# Mutations in a nanobody designed against thioredoxin

The target was thioredoxin from Bacillota.

Target sequence: MVNQLTRENFEKVIKENSIVVVEFYSATCKHCKKLEAGIAELSEEAGNEVYFGKVLVSDELALADEYEITSVPTLLYFKDGEIREKSIGFTHKLIIAENIKKL

Starting nanobody (numbered sequentially along the chain): QVQLQESGGGLVQPGGSLRLSCAASGFTFSSYDMYWVRQAPEKGLEWVSTIDHSGTERYYKDSVKGRFTVSRDNAKNTLYLQMNSLKPEDAAQYYCATELESEDQLKFYRGQGTQVTVSS

Backbone model:
Amino acid sequence: MVNQLTRENFEKVIKENSIVVVEFYSATCKHCKKLEAGIAELSEEAGNEVYFGKVLVSDELALADEYEITSVPTLLYFKDGEIREKSIGFTHKLIIAENIKKL
Amino acid sequence: QVQLQESGGGLVQPGGSLRLSCAASGFTFSSYDMYWVRQAPEKGLEWVSTIDHSGTERYYKDSVKGRFTVSRDNAKNTLYLQMNSLKPEDAAQYYCATELESEDQLKFYRGQGTQVTVSS
């Protein structure tokens, strides 16, 4: 399951889960829609081992700016509350899975 | 190369007016929606206004509706923001911005900004 994140719950999610992968996206982004299909498959396979979240940039400009998001889709990979990896642009689900294993 | 250059900021009294301009180059300006965003000291980036590529659809943050007017001149590659009835809470660095499609991503661009200061 991929959960919507906002400024109100973002920090709590990052701190309460060992591994979090967050997609920053926009409503009209074709590359984001393609990426999200792969993430949905990964979220079913990972079970509760990985928290998958997404942030709509148009609703969360300040949050996106804080994390220096300059394009979408962008994935941020958190381990124990800290960013460990970043994927910019469309990223195939196998690459996302490999990045998660390296955390 | 995409360039956005804001100008027209300054110091005004409450109730005053300013007109911001944004000169655009390096892309087909008339094909893209444009945005105004702002950032006050120690505050997050905040959306102010959107205007579509043709200039016919205009949108505003509620707190500026009726006071600000966004416009564009596609022949001059220029975006404008007319700001009337300025309040202290409007003081911020103002940026024009756009989103351009690339091969695998949608890229965000903004200029260096122009400062608006409202002081009593």

All structures and binding outcomes were predicted computationally rather than measured.

## Trial 1: Asp104Arg

Applied to the starting binder, which served as the reference, Asp104Arg was predicted to be detrimental to binding. Asp104, in the binder's CDR3 loop, had formed a backbone-to-backbone hydrogen bond with target Phe90, whereas the variant could not be placed confidently on the target. That bond needs no particular side chain, so it did not explain the loss.

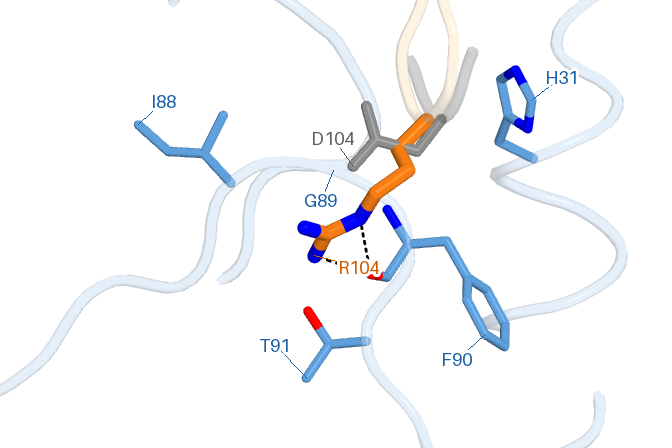
Asp104Arg near target His31, Gly89 and Phe90, with the old side chain in gray, the new one in orange and target residues in blue. These views use one predicted model apiece and draw its polar contacts as dashes; the discussion ignores those that don't recur across predictions.

## Trial 2: Ser102Asn/Glu103Leu

By the model's reckoning, the Ser102Asn/Glu103Leu variant was a far weaker binder than the reference. Both original CDR3 residues had hydrogen-bonded through their backbones to target His31, and no reliable binding mode remained. The mutations may have disturbed the shape of this polar stretch, but their effects could not be separated.

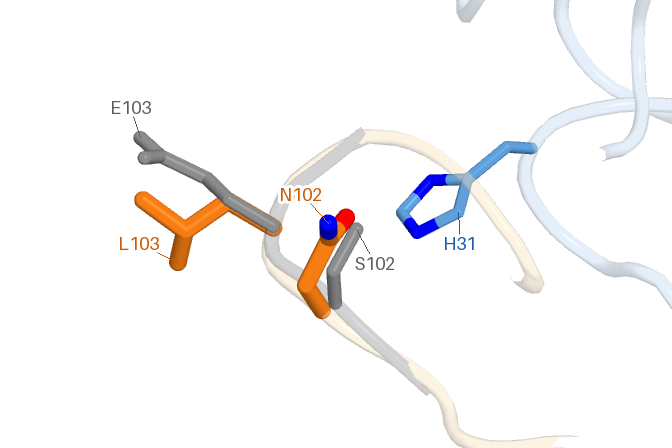
Ser102Asn/Glu103Leu beside target His31.

## Trial 3: Phe108Tyr

Phe108Tyr was predicted to be strongly unfavorable for binding. Phe108 of CDR3 had nestled against target Val57, Thr70, Ser71 and Val72 while pairing its backbone with Thr70. With tyrosine, the arrangement of the complex became uncertain. The only addition was a hydroxyl group, which suggested that this partly nonpolar site lacked either room or a hydrogen-bonding partner for it.

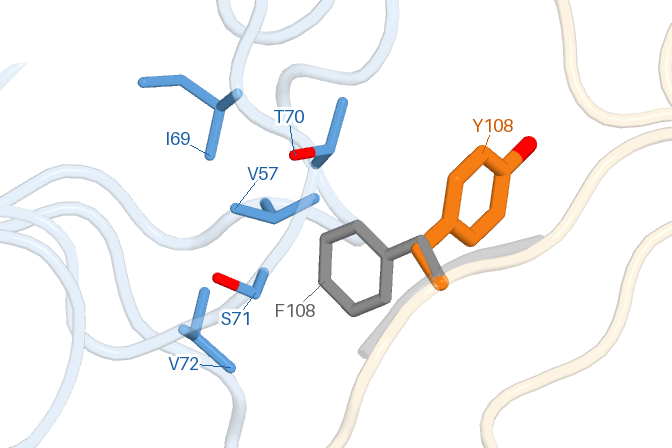
Phe108Tyr laid onto the earlier design's pose, with target Val57 and Ile69 to Val72.

## Trial 4: Asp104Arg/Leu106Ile

In this binder, Asp104Arg/Leu106Ile was predicted to be neutral for binding, and it was not retained. Leu106 of CDR3 had both packed against target Val72 and bonded to its backbone. Isoleucine kept the bond but leaned on target Cys29 instead. Binder Arg104 preserved the backbone pairing with target Phe90 and added another hydrogen bond to that residue's main chain. Because Asp104Arg alone had been detrimental, isoleucine appeared to compensate for it.

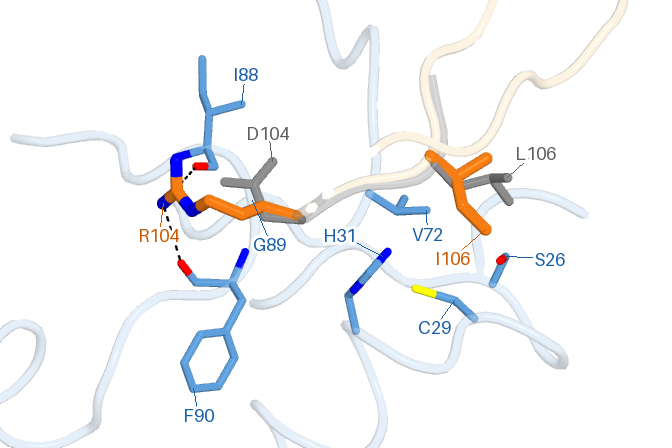
Asp104Arg/Leu106Ile with target Cys29, Val72, Phe90 and nearby residues.

## Trial 5: Asp104Thr/Leu106Lys

The Asp104Thr/Leu106Lys variant was modelled as a weaker binder than the reference. The backbone bonds to target Phe90 and Val72 survived, but binder position 106 exchanged its packing on Val72 for a hydrogen bond to target Thr28. A charged side chain may have been a poor replacement for that nonpolar contact, although the threonine could also have been responsible.

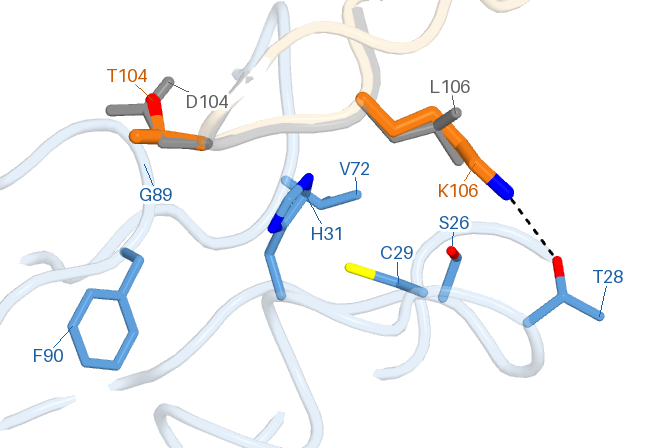
Asp104Thr/Leu106Lys near target Thr28, Val72 and Phe90.

## Trial 6: Asp104Val

Asp104Val was computed to be unfavorable for binding. Valine made the same main-chain hydrogen bond to target Phe90 as aspartate had, so the contacts offered no explanation. A branched, nonpolar side chain may have been less suited to this part of the binder's loop.

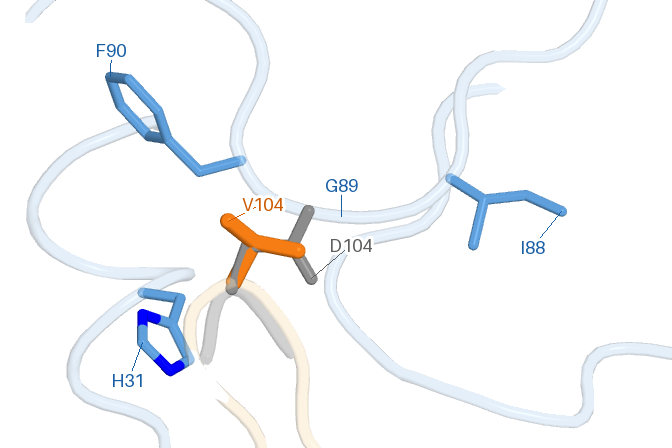
Asp104Val with target His31 and Ile88 to Phe90.

## Trial 7: Glu101Tyr/Leu106Tyr

Applied to the reference, Glu101Tyr/Leu106Tyr was predicted to be highly detrimental to binding. In CDR3, Glu101 had hydrogen-bonded to target His31 and Leu106 had rested on target Val72. The variant yielded no trustworthy complex. The bulky aromatic rings may have been hard to accommodate, but neither was tested alone.

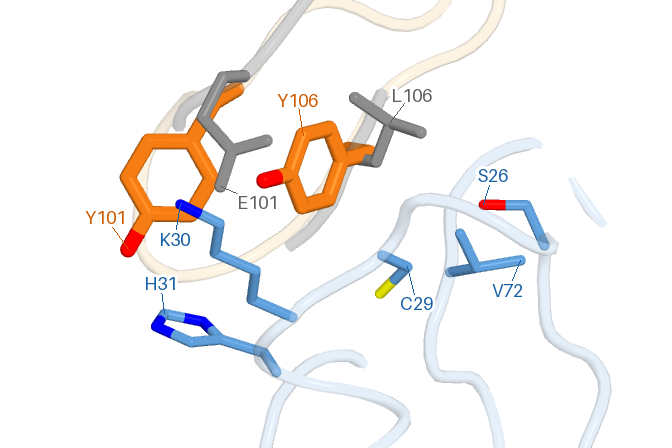
Glu101Tyr/Leu106Tyr near target Cys29, Lys30, His31 and Val72.

## Trial 8: Asp104Glu

According to the model, the Asp104Glu variant bound more weakly than the reference. The backbone bond to target Phe90 persisted, and binder framework residue Val37 gained a contact with target Leu61, so the contacts did not account for the decline. Since glutamate keeps the negative charge, the preference for aspartate seemed to involve its shorter length or its effect on loop shape.

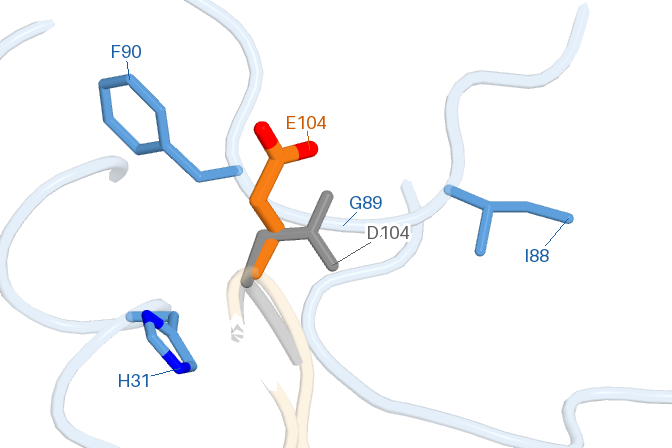
Asp104Glu alongside target His31, Ile88, Gly89 and Phe90.

## Trial 9: Phe108Trp

Phe108Trp was strongly unfavorable for predicted binding. Where phenylalanine had fitted against target Val57 and Thr70 to Val72, tryptophan left the binder without a well-defined position. Together with the tyrosine result, this suggested a snug site that did not readily accept a larger aromatic side chain.

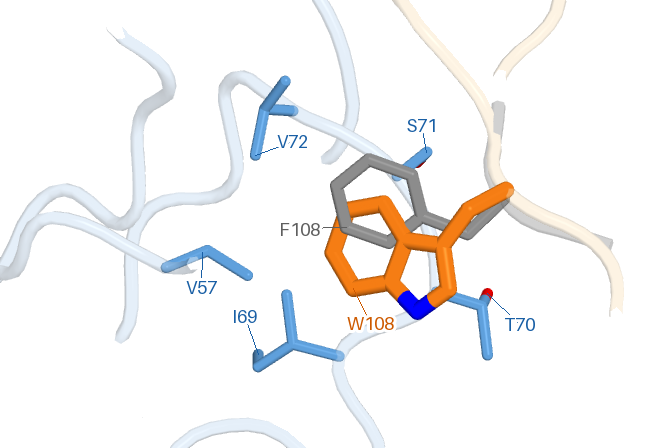
Phe108Trp with target Val57 and Ile69 to Val72.

## Trial 10: Glu57Lys/Gln105Gly

Introduced into this binder, Glu57Lys/Gln105Gly was predicted to be neutral, and the reference stayed unchanged. Binder position 57, in CDR2, had no consistent target contact before or after. In CDR3, Gly105 kept the backbone bond to target His31 but lost glutamine's hydrogen bond and packing with target Ser71.

Elsewhere, binder Glu101 and Ser102 lost their bonds to target His31, while binder Val37, Asp104 and Leu106 gained packing against target Leu61, Gly89 and Cys29, respectively. These gains and losses may have roughly cancelled.

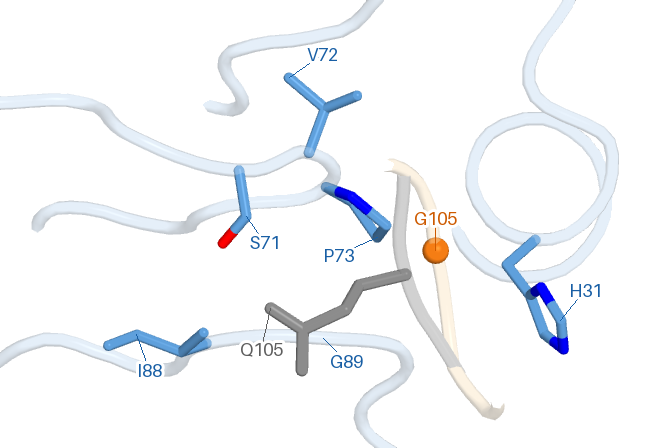
Gln105Gly near target His31, Ser71, Ile88 and Gly89.

## Trial 11: Glu103Leu/Asp104Met

The model rated the Glu103Leu/Asp104Met variant a weaker binder than the reference. The two acidic residues had made backbone hydrogen bonds to target His31 and Phe90, respectively, and their hydrophobic replacements gave no dependable binding geometry. Losing polar side chains may have unsettled the loop, although the share of each mutation was unknown.

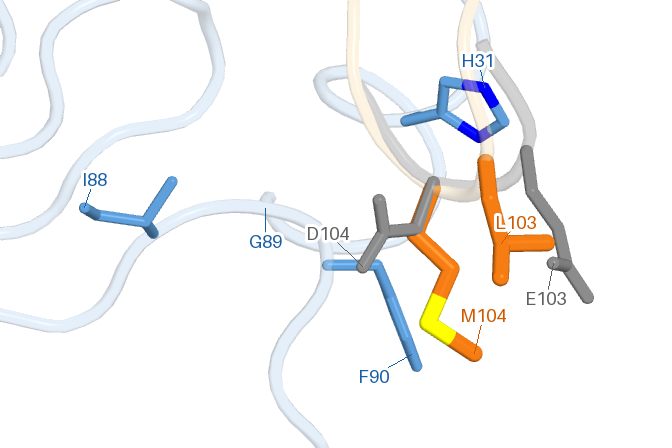
Glu103Leu/Asp104Met with target His31 and Ile88 to Phe90.

## Trial 12: Asp104His/Leu106Met

Asp104His/Leu106Met was computed to be neutral for binding and was not carried forward. Both backbone bonds, to target Phe90 and Val72, remained, and binder Met106 packed against target Cys29 rather than Val72. As with isoleucine, the result was consistent with position 106 tolerating a nonpolar side chain of about leucine's size.

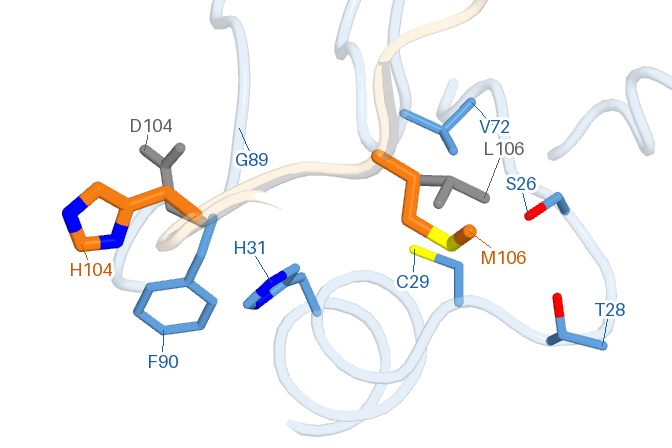
Asp104His/Leu106Met near target Cys29, Val72 and Phe90.

## Trial 13: Lys107Arg

Applied to this binder, Lys107Arg was predicted to be neutral for binding, so the reference kept its lysine. Both side chains lay against target Ser71 from this CDR3 position. Exchanging one long, positively charged residue for another apparently changed little.

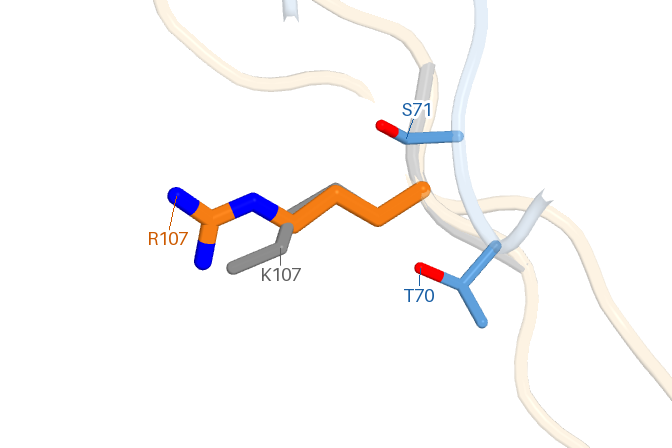
Lys107Arg beside target Thr70 and Ser71.

## Trial 14: Gln105Met

By the model's reckoning, the Gln105Met variant was a stronger binder, and it became the new reference. Glutamine had packed against target Ser71 and made hydrogen bonds to it and, through the backbone, to target His31. Methionine gave up those bonds but extended the packing to target Ile88 and Gly89, while binder Leu106 gained contact with target Cys29. A flexible, nonpolar side chain probably suited the surface around Ile88 better than an amide did.

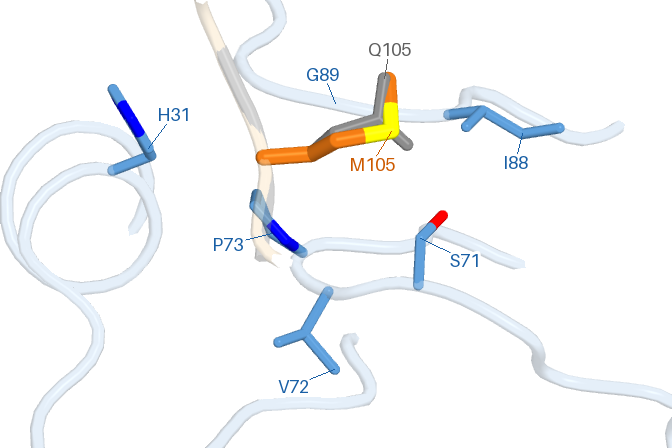
Gln105Met among target His31, Ser71, Pro73, Ile88 and Gly89.

## Trial 15: Glu99Ala/Ser102Gly

Glu99Ala/Ser102Gly was predicted to be favorable for binding, and both CDR3 mutations joined Gln105Met in the reference. Before and after, binder position 99 made no persistent target contact and position 102 only grazed target His31. Binder Trp47 and Leu106 lost packing against target Leu61 and Cys29, respectively, so the contacts did not explain the gain. Removing a charge or allowing more backbone freedom may have helped the loop settle, but neither mutation was isolated.

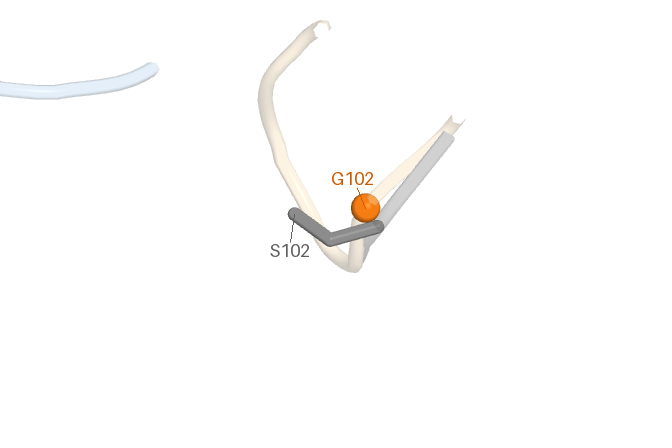
Ser102Gly, with no target residue close enough to be drawn.

## Trial 16: Leu106His/Phe108His

In the updated reference, Leu106His/Phe108His was predicted to be detrimental to binding. The backbone bonds to target Val72 and Thr70 held. Binder His106 packed against target Cys29 instead of Val72, and binder His108 still touched target Thr70 and Val72 but no longer Val57 or Ser71. The more polar rings probably covered the two valines less well, though either mutation could have dominated.

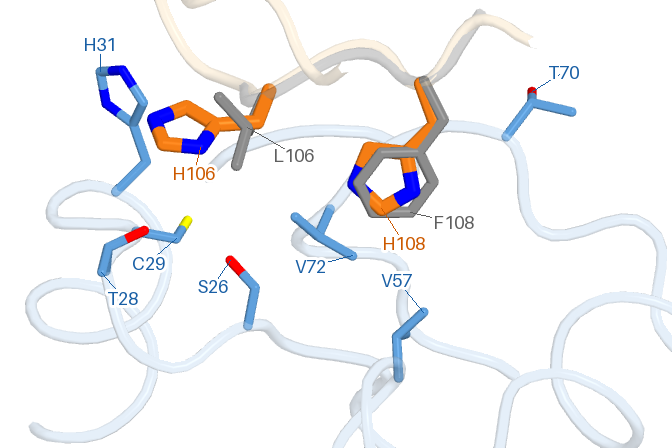
Leu106His/Phe108His near target Cys29, Val57, Thr70 and Val72.

## Trial 17: Thr56Arg/Lys107Arg

The Thr56Arg/Lys107Arg variant was modelled as a stronger binder than the reference and replaced it. Binder position 56, in CDR2, had no stable target contact with either side chain. Binder Arg107 only brushed target Thr70 and Ser71, where lysine had packed against Ser71, leaving the improvement unexplained by contacts. Lys107Arg alone had been neutral, which hinted at a role for Thr56Arg, but that test had used a different background.

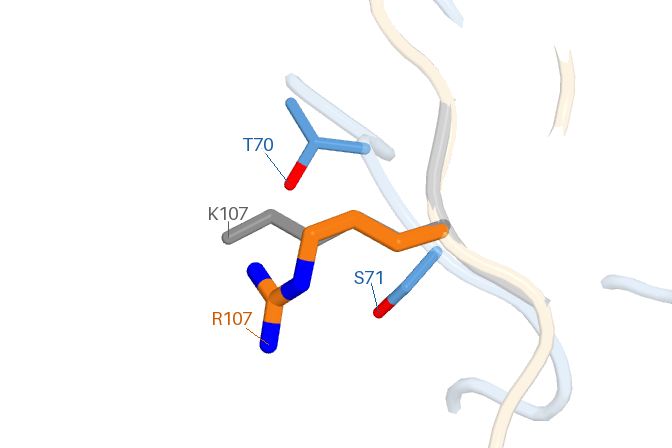
Lys107Arg with target Thr70 and Ser71.

## Trial 18: Leu106Gly

Leu106Gly was computed to be strongly unfavorable for binding. Leucine had supplied both packing and a backbone hydrogen bond to target Val72, and without its side chain no convincing complex emerged. Glycine presumably left a nonpolar surface uncovered and may also have loosened the backbone that paired with the target.

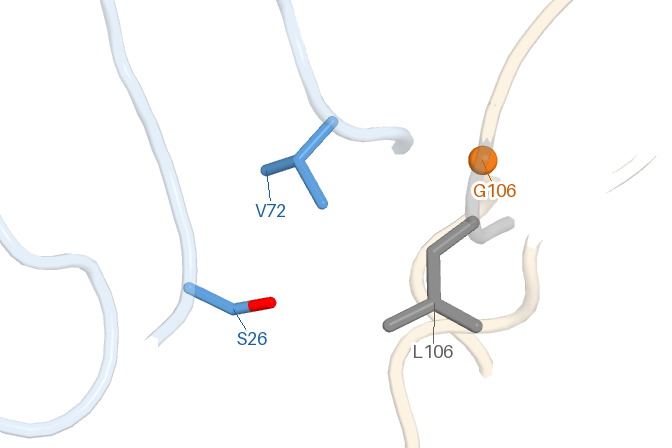
Leu106Gly near target Ser26 and Val72.

## Final design and target preferences

The best design came from trial 17 and carried Thr56Arg/Glu99Ala/Ser102Gly/Gln105Met/Lys107Arg. It was predicted to bind far better than the starting nanobody, with a confidently modelled interface.

Final sequence: QVQLQESGGGLVQPGGSLRLSCAASGFTFSSYDMYWVRQAPEKGLEWVSTIDHSGRERYYKDSVKGRFTVSRDNAKNTLYLQMNSLKPEDAAQYYCATALEGEDMLRFYRGQGTQVTVSS

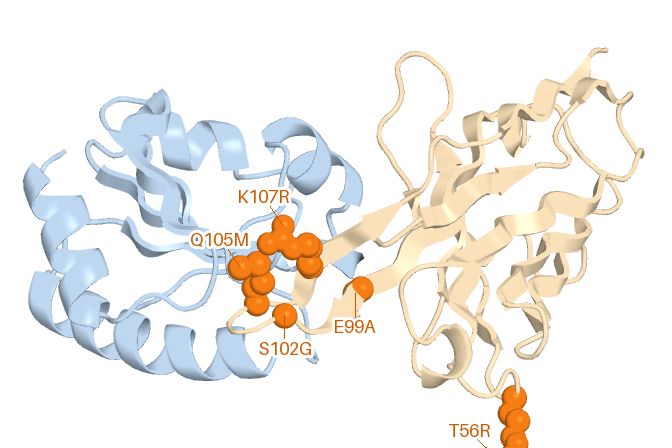
The whole final complex, with the target in pale blue, the binder in pale orange and side chains that differ from the start as orange spheres.

The predictions favored a CDR3 that paired its backbone with the target's loops, joining binder Asp104, Leu106 and Phe108 to target Phe90, Val72 and Thr70, respectively. Contacts with the target's helices supported this core. Binder Glu101 formed a salt bridge with target Lys30 and, like the backbone of binder Glu103, hydrogen-bonded to target His31. In the binder's framework, Leu45 packed against target Leu61 and Asp65 and paired its backbone with target Ala62, while Arg110 formed a salt bridge with Asp65. Neither framework position was varied.

Among the binder's side chains, the predictions favored phenylalanine at 108 against target Val57 and Val72, methionine at 105 reaching target Ile88 and Gly89, and a medium-sized nonpolar residue at 106. Leucine was retained there, with isoleucine and methionine tolerated in double mutants. Aspartate at 104 outperformed every single replacement tried. Ala99 with Gly102, and Arg56 with Arg107, were favored as pairs despite little direct contact.

The predictions argued against enlarging the ring at 108 or removing the side chain at 106. On the less direct evidence of double mutants, they also disfavored lysine, histidine or tyrosine at 106 and leucine at 103. Keeping the backbone hydrogen bonds was not enough for strong predicted binding, which also called for side chains of suitable size and polarity.